# Side-chain edits in a minibinder against a Shewanella AtpZ/AtpI family protein

Target, an AtpZ/AtpI family protein from Shewanella: MSANEQVELAAVKRSMVMTQVVGLPGTIMIGFGIYGLWGYGRELHSFLADPINCYGLLAVGGLIALWESIKIIKLAKRRKQLEDQLAK

Starting binder: PKLEKIIDKINKARIVFIVIFFKAPLAKKKGGEGLEEIIEELEELIEEMEEILEELEEEEEEEPDIINFLAAMLAIMLFLARHMLKHLKEEANS

This is the structural model for those sequences.
């Protein structure tokens, strides 16, 4: 019983870490998209000079960020449940 | 354990990064109101990310593929943050 809960707690913690690592590229995409849309992209790369590409980066980065946010909220709730059960 | 703490620091920096990147264009639209405060926040973010990168380089022995990935991502964030800071300072001086 307790050992199964300890194993699940460790798995939830690993999932939270991996979710956050995957979210890093999303953050970078949002940053580049904003930077490019406000007129600065030309000096970095021709890809960022095209506003369609910048909107694409924001869209994809934003979707990754949304997915990460939802998953982290669910995992954090599950983590708290398991920690409360183990404290009993 | 050490890597989890470093990732936590990276995630806090990510939030600040996103906030600053949304706030900076808004300050430009408002005629530069609050721009100096954003510049200070961005300078602090850059210093924090540089410190995190140093911590990553010291943590080389555990899961080097993940450490290299995190370092690369953080270096890209620093590159972009430094370029944003340059432009904000130029805007403040004009």
């Amino acid at each position: 019983m307790s050992a199964n809960e300890q194993v699940e707690l460790a798995a939830v913690k690993r999932s939270m870490v991996m979710t956050q690592v995957v979210g890093l590229p999303g953050t970078i995409m949002i940053g580049f998209g904003i930077y490019g849309l406000w007129g600065y992209g030309r000096e970095l790369h021709s890809f960022l000079a095209d506003p369609i590409n910048c909107y694409g980066l924001l869209a994809v980065g934003g979707l990754i960020a949304l997915w990460e946010s939802i998953k982290i909220i669910k995992l954090a709730k599950r983590r708290k449940q398991l920690e409360d059960q183990l404290a009993k | 354990p050490k890597l989890e703490k470093i990732i936590d620091k990276i995630n806090k920096a990510r939030i600040v990064f996103i906030v600053i990147f949304f706030k900076a264009p808004l300050a430009k639209k408002k005629g530069g109101e609050g721009l100096e405060e954003i510049i200070e926040e961005l300078e602090e973010l850059i210093e924090e990310m540089e410190e995190i990168l140093e911590e990553l380089e010291e943590e080389e022995e555990e899961e080097p593929d993940i450490i290299n990935f995190l370092a690369a991502m953080l270096a890209i964030m620093l590159f972009l943050a430094r370029h944003m800071l340059k432009h904000l300072k130029e805007e403040a001086n004009s």

All structures and binding effects described here are computed from models, not measured.

## Trial 1: I18V + F22I + M77K

In binder helix 1, Ile18 rests on target Thr27 and Phe22 on target Ile30 and Ile34, while Met77 in helix 3 meets target Ile28. Together the edits are predicted to destabilize the complex, so the starting design remains the template for further edits. Val18 and Ile22 only graze the target, and Lys77 still reaches target Ile28. Shorter side chains and a charge beside a nonpolar surface could both contribute.

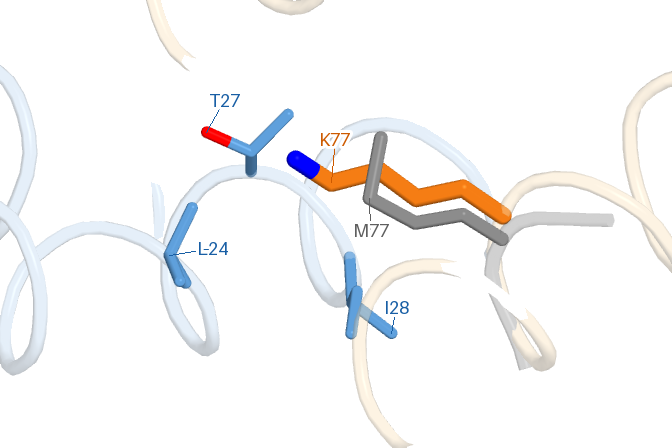
M77K beside target Leu24, Thr27 and Ile28, with the old side chain gray, the new one orange and target residues blue. These views use one predicted model apiece and draw its polar contacts as dashes; some don't hold up in repeat predictions, and the text doesn't count them.

## Trial 2: R14S + K29M + H83F

Binder Arg14 hydrogen-bonds to target Thr27 and the backbone of Gln20 and Gly23, lies against Leu24 and forms a salt bridge with Glu68. Binder Lys29 touches target Trp38, and His83 touches target Tyr35 and Leu44. The combination is predicted to be harmful. Met29 and Phe83 preserve their predecessors' contacts, but Ser14 retains only a contact with target Thr27, making the lost polar network the likeliest cause.

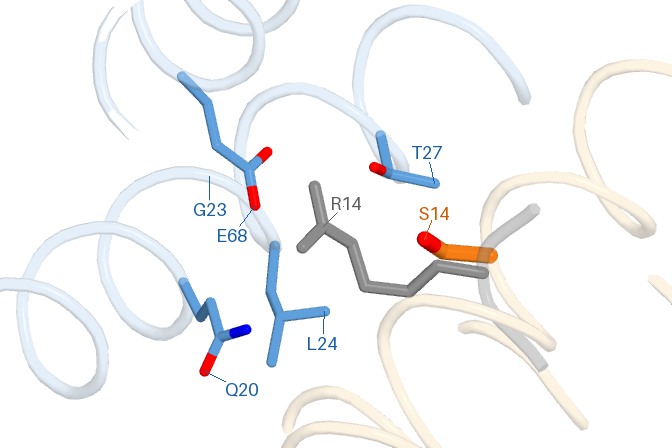
R14S with target Gln20, Gly23, Leu24, Thr27 and Glu68.

## Trial 3: I10V + F21R + M77A

Binder Ile10 covers target Leu24, Phe21 covers target Gly31 and Ile34, and Met77 touches target Ile28. These edits are predicted to be severely damaging. No reliable bound arrangement emerges, so any explanation is tentative, but two nonpolar side chains shrink and a third gives way to a charge.

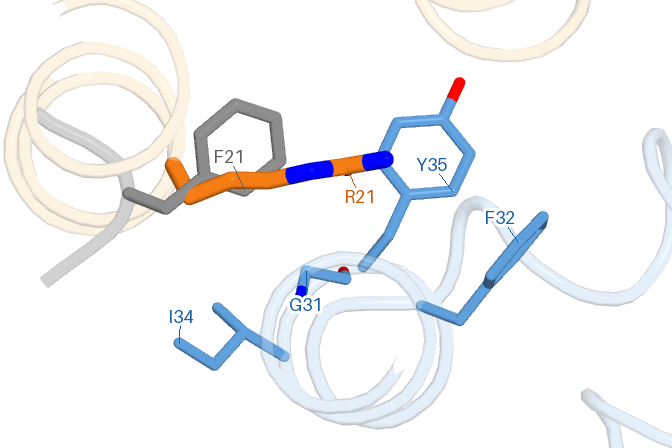
F21R with target Gly31, Phe32, Ile34 and Tyr35.

## Trial 4: P25Y

Pro25, in binder helix 1, lies against target Trp38. Tyrosine here is predicted to be tolerated, without a clear gain, and is not kept. It contacts target Ile34 and Leu37, while binder Met84 and Leu88 take over from Pro25 and Lys29 at target Trp38. The exchanged contacts appear to balance.

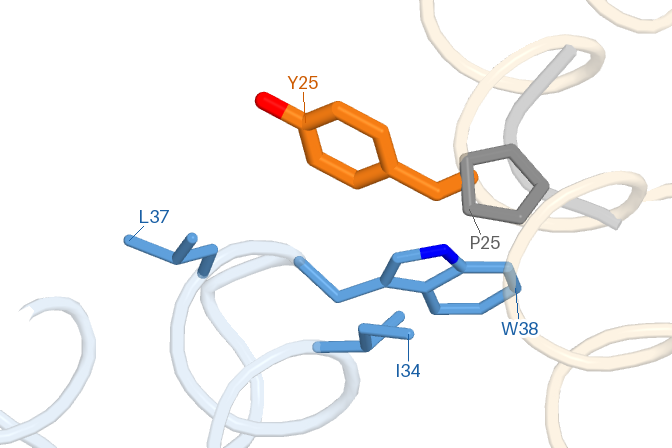
P25Y with target Ile34, Leu37 and Trp38.

## Trial 5: R14K + K28R + L70D

Binder Arg14 holds its polar network, whereas Lys28 only brushes target Trp38 and Tyr40, and Leu70 only brushes target Val21 and Leu24. The set is predicted to be harmless, and the template stands. Lys14 loses the hydrogen bonds but keeps the salt bridge to target Glu68. Arg28 bonds to the backbone of target Trp38, and Asp70 touches target Leu24. A long, positive side chain may suffice at position 14, although the other edits could mask a cost.

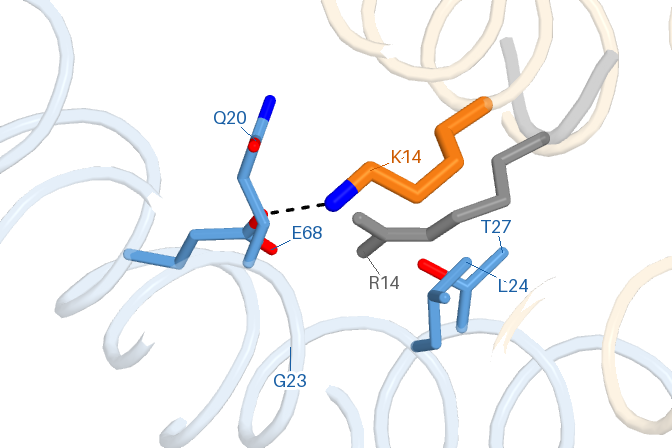
R14K with target Gln20, Gly23, Leu24, Thr27 and Glu68.

## Trial 6: L80F

Leu80, in binder helix 3, sits against target Gly31, Phe32 and Tyr35. This single edit is predicted to destabilize the complex greatly, and the model cannot place the binder with confidence. Glycine lets a neighboring helix approach closely, and a rigid ring probably does not fit the space that leucine fills.

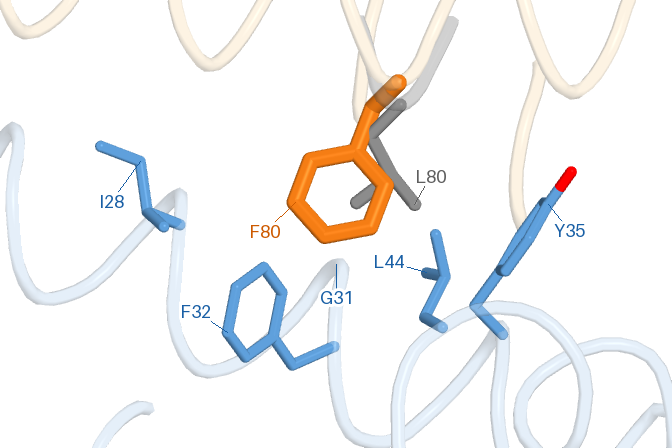
L80F with target Ile28, Gly31, Phe32, Tyr35 and Leu44.

## Trial 7: I7V + L70I

Binder Ile7 makes only marginal contact with target Val17 and Gln20, as does Leu70 with target Val21 and Leu24. The pair is predicted to stabilize the complex and enters the template. Val7 now rests on target Gln20, and Ile70 on target Val21 and Leu24. Binder Leu3 and Glu4 also reach target Val17, and binder Glu63 forms a salt bridge with the target's Arg14. Small changes in shape seem to seat this end of the binder more closely.

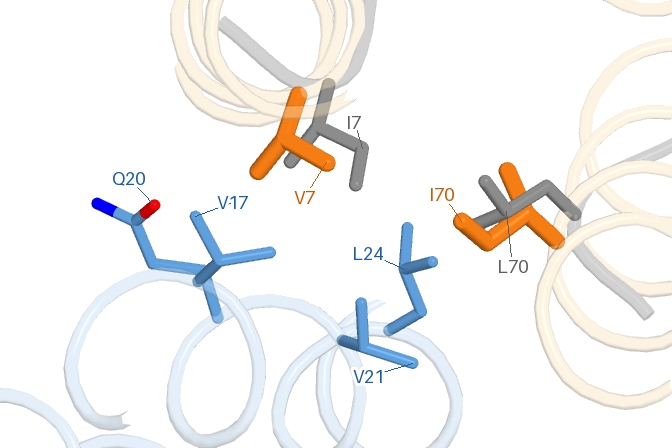
I7V + L70I with target Val17, Gln20, Val21 and Leu24.

## Trial 8: K29L + I66W

In the new template, binder Lys29 has no consistent partner, and Ile66 touches target Met18. The edits are predicted to be very harmful. Leu29 likewise finds no partner, Trp66 lies on target Val17 and Val21 instead, and binder Glu63 loses its salt bridge. The bulky ring may displace the nearby loop, though neither edit is tested alone.

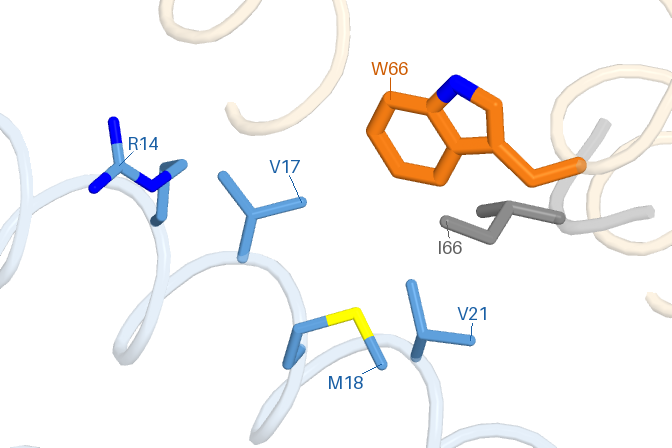
I66W with target Arg14, Val17, Met18 and Val21.

## Trial 9: H87R

His87, late in binder helix 3, hydrogen-bonds to target Tyr35 and lies against it and Tyr40. Arginine is predicted to be advantageous and is carried forward. It preserves these contacts and adds a salt bridge to target Glu43, while binder Phe79 gains target Phe32. Greater reach and a dependable positive charge probably suit this acidic neighbor.

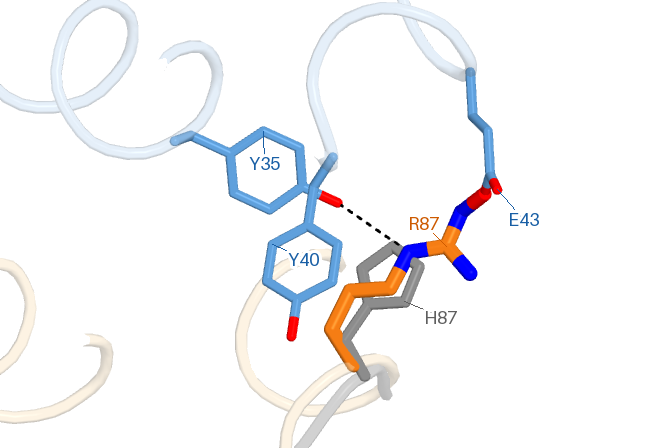
H87R with target Tyr35, Tyr40 and Glu43.

## Trial 10: R14L

Binder Arg14 still links target Gln20, Gly23, Thr27 and Glu68. Leucine alone is predicted to be highly damaging, leaving no dependable model of the complex. Its side chain can supply neither hydrogen bonds nor a salt bridge, which suggests that nonpolar contact is insufficient here.

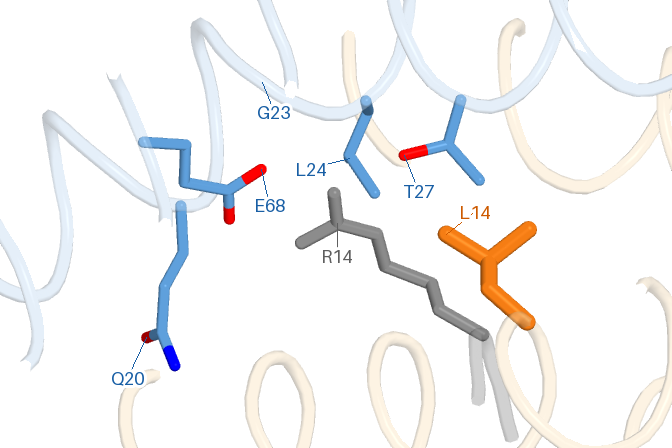
R14L with target Gln20, Gly23, Leu24, Thr27 and Glu68.

## Trial 11: D8N + N11S + E91L

Binder Asp8 has no regular contact, Asn11 hydrogen-bonds to target Gln20, and Glu91 skims target Tyr40. The combination is predicted to be helpful, and all three edits join the template. Asn8 and Ser11 both hydrogen-bond to target Gln20, while Leu91 only skims target Trp38. Binder Glu4 gains a salt bridge to target Arg79, and binder Ala24 and Lys28 replace Lys29 at target Trp38. The added polar links may outweigh the contacts lost with target Phe32 and Tyr35, but no single edit can be credited.

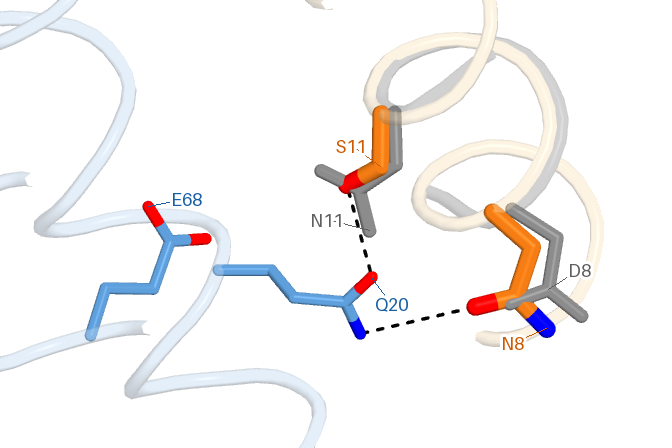
D8N + N11S with target Gln20 and Glu68.

## Trial 12: K28M + F69E + I70L

Binder Lys28 touches target Trp38, Phe69 covers target Val21 and Pro25, and Ile70 meets target Val21 and Leu24. The set is predicted to destabilize the complex markedly. Met28 keeps its contact, but Glu69 scarcely reaches the target, Leu70 loses target Leu24, and binder Asn8 loses its hydrogen bond. Replacing an aromatic ring with a charge on this nonpolar patch is a plausible main cause.

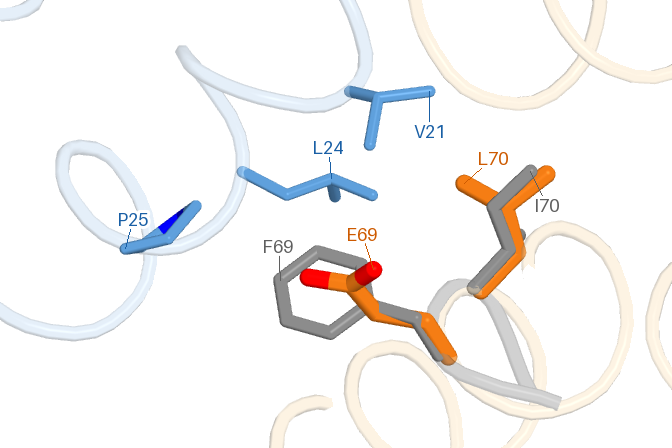
F69E + I70L with target Val21, Leu24 and Pro25.

## Trial 13: I70Y + H83W

Binder Ile70 contacts target Val21 and Leu24, and His83 contacts target Tyr35 and Leu44. Enlarging both is predicted to be strongly harmful. The new rings keep the same partners, yet binder Leu3 and Glu4 leave target Val17, and Asn8 no longer bonds to target Gln20. The extra bulk may push the start of helix 1 away.

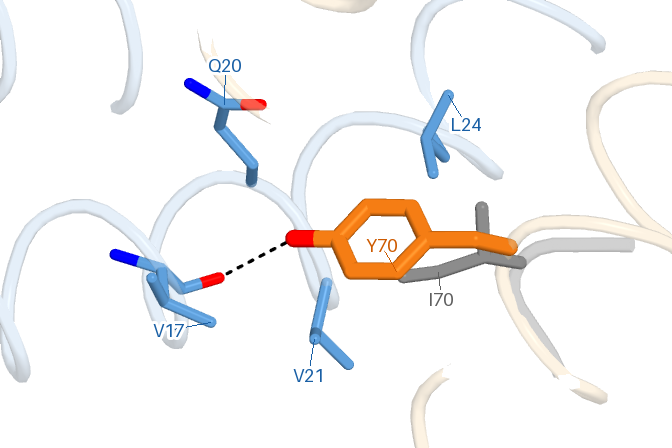
I70Y with target Val17, Gln20, Val21 and Leu24.

## Trial 14: V7I

Binder Val7 now touches target Val17 and Gln20. Restoring isoleucine is predicted to be tolerated, with no clear benefit, so valine stays. Ile7 additionally reaches target Val21. Either residue seems to fit, which hints that L70I mattered more in trial 7, although the template has changed since then.

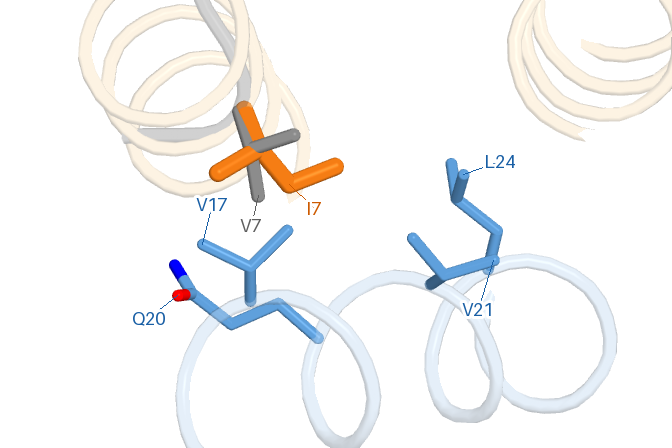
V7I with target Val17, Gln20, Val21 and Leu24.

## Trial 15: R14F

This edit replaces binder Arg14, with its bonds to target Gln20, Gly23, Thr27 and Glu68, by an aromatic residue. It is predicted to destabilize the complex severely, and the binder's placement becomes uncertain. As with leucine, nonpolar bulk apparently cannot substitute for a long, positive side chain.

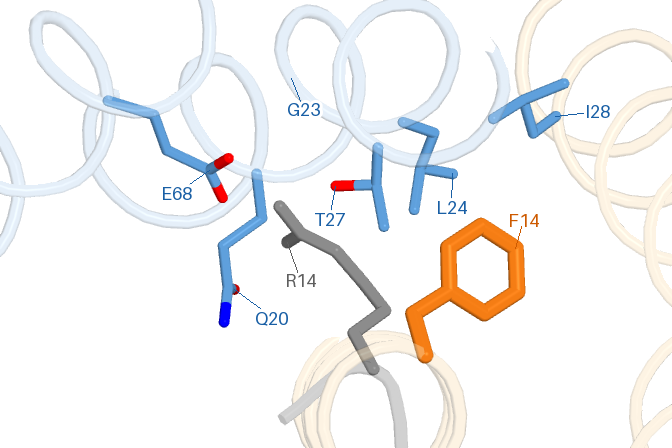
R14F with target Gln20, Gly23, Leu24, Thr27, Ile28 and Glu68.

## Trial 16: R14L + F21L + H83W

Binder Arg14 carries the polar network, Phe21 lies over target Gly31 and Ile34, and His83 meets target Tyr35 and Leu44. The combination is predicted to be very damaging and yields no credible bound structure. R14L had a similar effect alone, so little can be inferred about the other two edits.

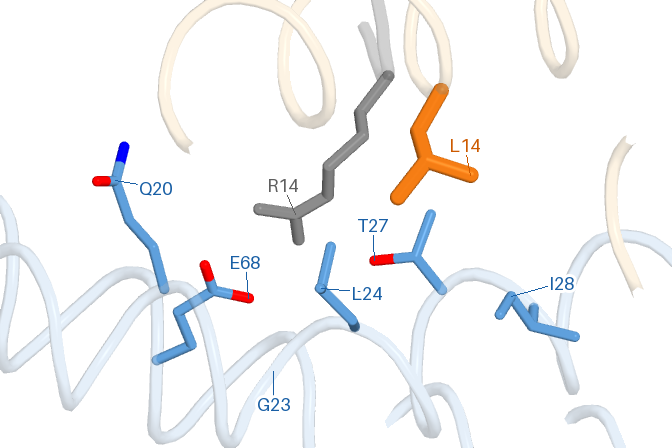
R14L with target Gln20, Gly23, Leu24, Thr27, Ile28 and Glu68.

## Trial 17: F17T + R87I

Binder Phe17 covers target Thr27 and Gly31, while Arg87 bonds to target Tyr35 and Glu43 and lies against Trp38 and Tyr40. The pair is predicted to be highly harmful. Thr17 makes no lasting contact, and Ile87 retains only target Trp38 and Tyr40. Lost aromatic coverage and lost polar bonds probably both count.

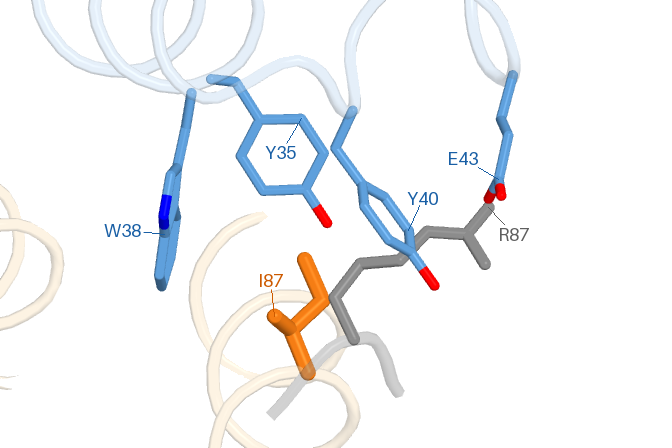
R87I with target Tyr35, Trp38, Tyr40 and Glu43.

## The resulting design

The best design is the template from trial 11, carrying I7V + D8N + N11S + L70I + H87R + E91L. Its interface is modelled with confidence, and it is predicted to bind far better than the starting design.

Final binder: PKLEKIVNKISKARIVFIVIFFKAPLAKKKGGEGLEEIIEELEELIEEMEEILEELEEEEEEEPDIINFIAAMLAIMLFLARHMLKRLKELANS

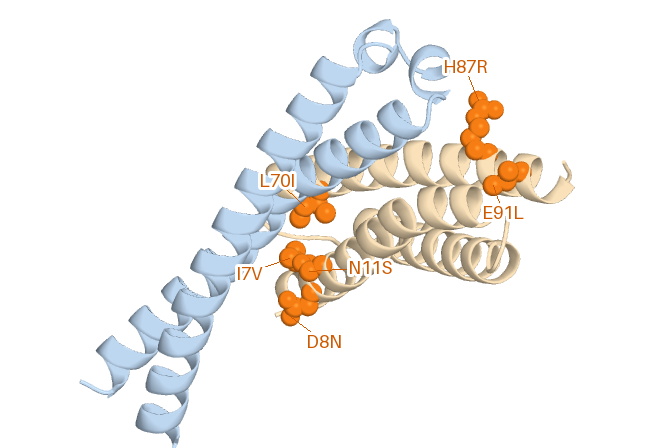
The whole final complex, with the target pale blue, the binder pale orange and side chains that differ from the start as orange spheres.

## What the target wants from a binder

The predictions favor a closely fitted nonpolar face on binder helices 1 and 3, running along the target from Val21 to Tyr35. It includes phenylalanines at binder positions 17, 21, 22 and 69, compact isoleucine at 70, methionine at 77 and leucine at 80. Of these, only Leu80 is tested alone.

They also favor specific polar partners. Binder position 14 calls for a long, positive side chain facing target Glu68, with arginine best supported and lysine possibly adequate. Arginine at binder position 87 suits target Tyr35 and Glu43, and neutral hydrogen-bonding residues at 8 and 11 suit target Gln20. Positions 7 and 25 allow some variation.

The clearest things to avoid are a nonpolar residue at binder position 14 and phenylalanine at 80. Combined edits also argue, less directly, against large rings at 66 and 70, charges at 21, 69 and 77, and shrinking the side chains that cover the target's nonpolar surface.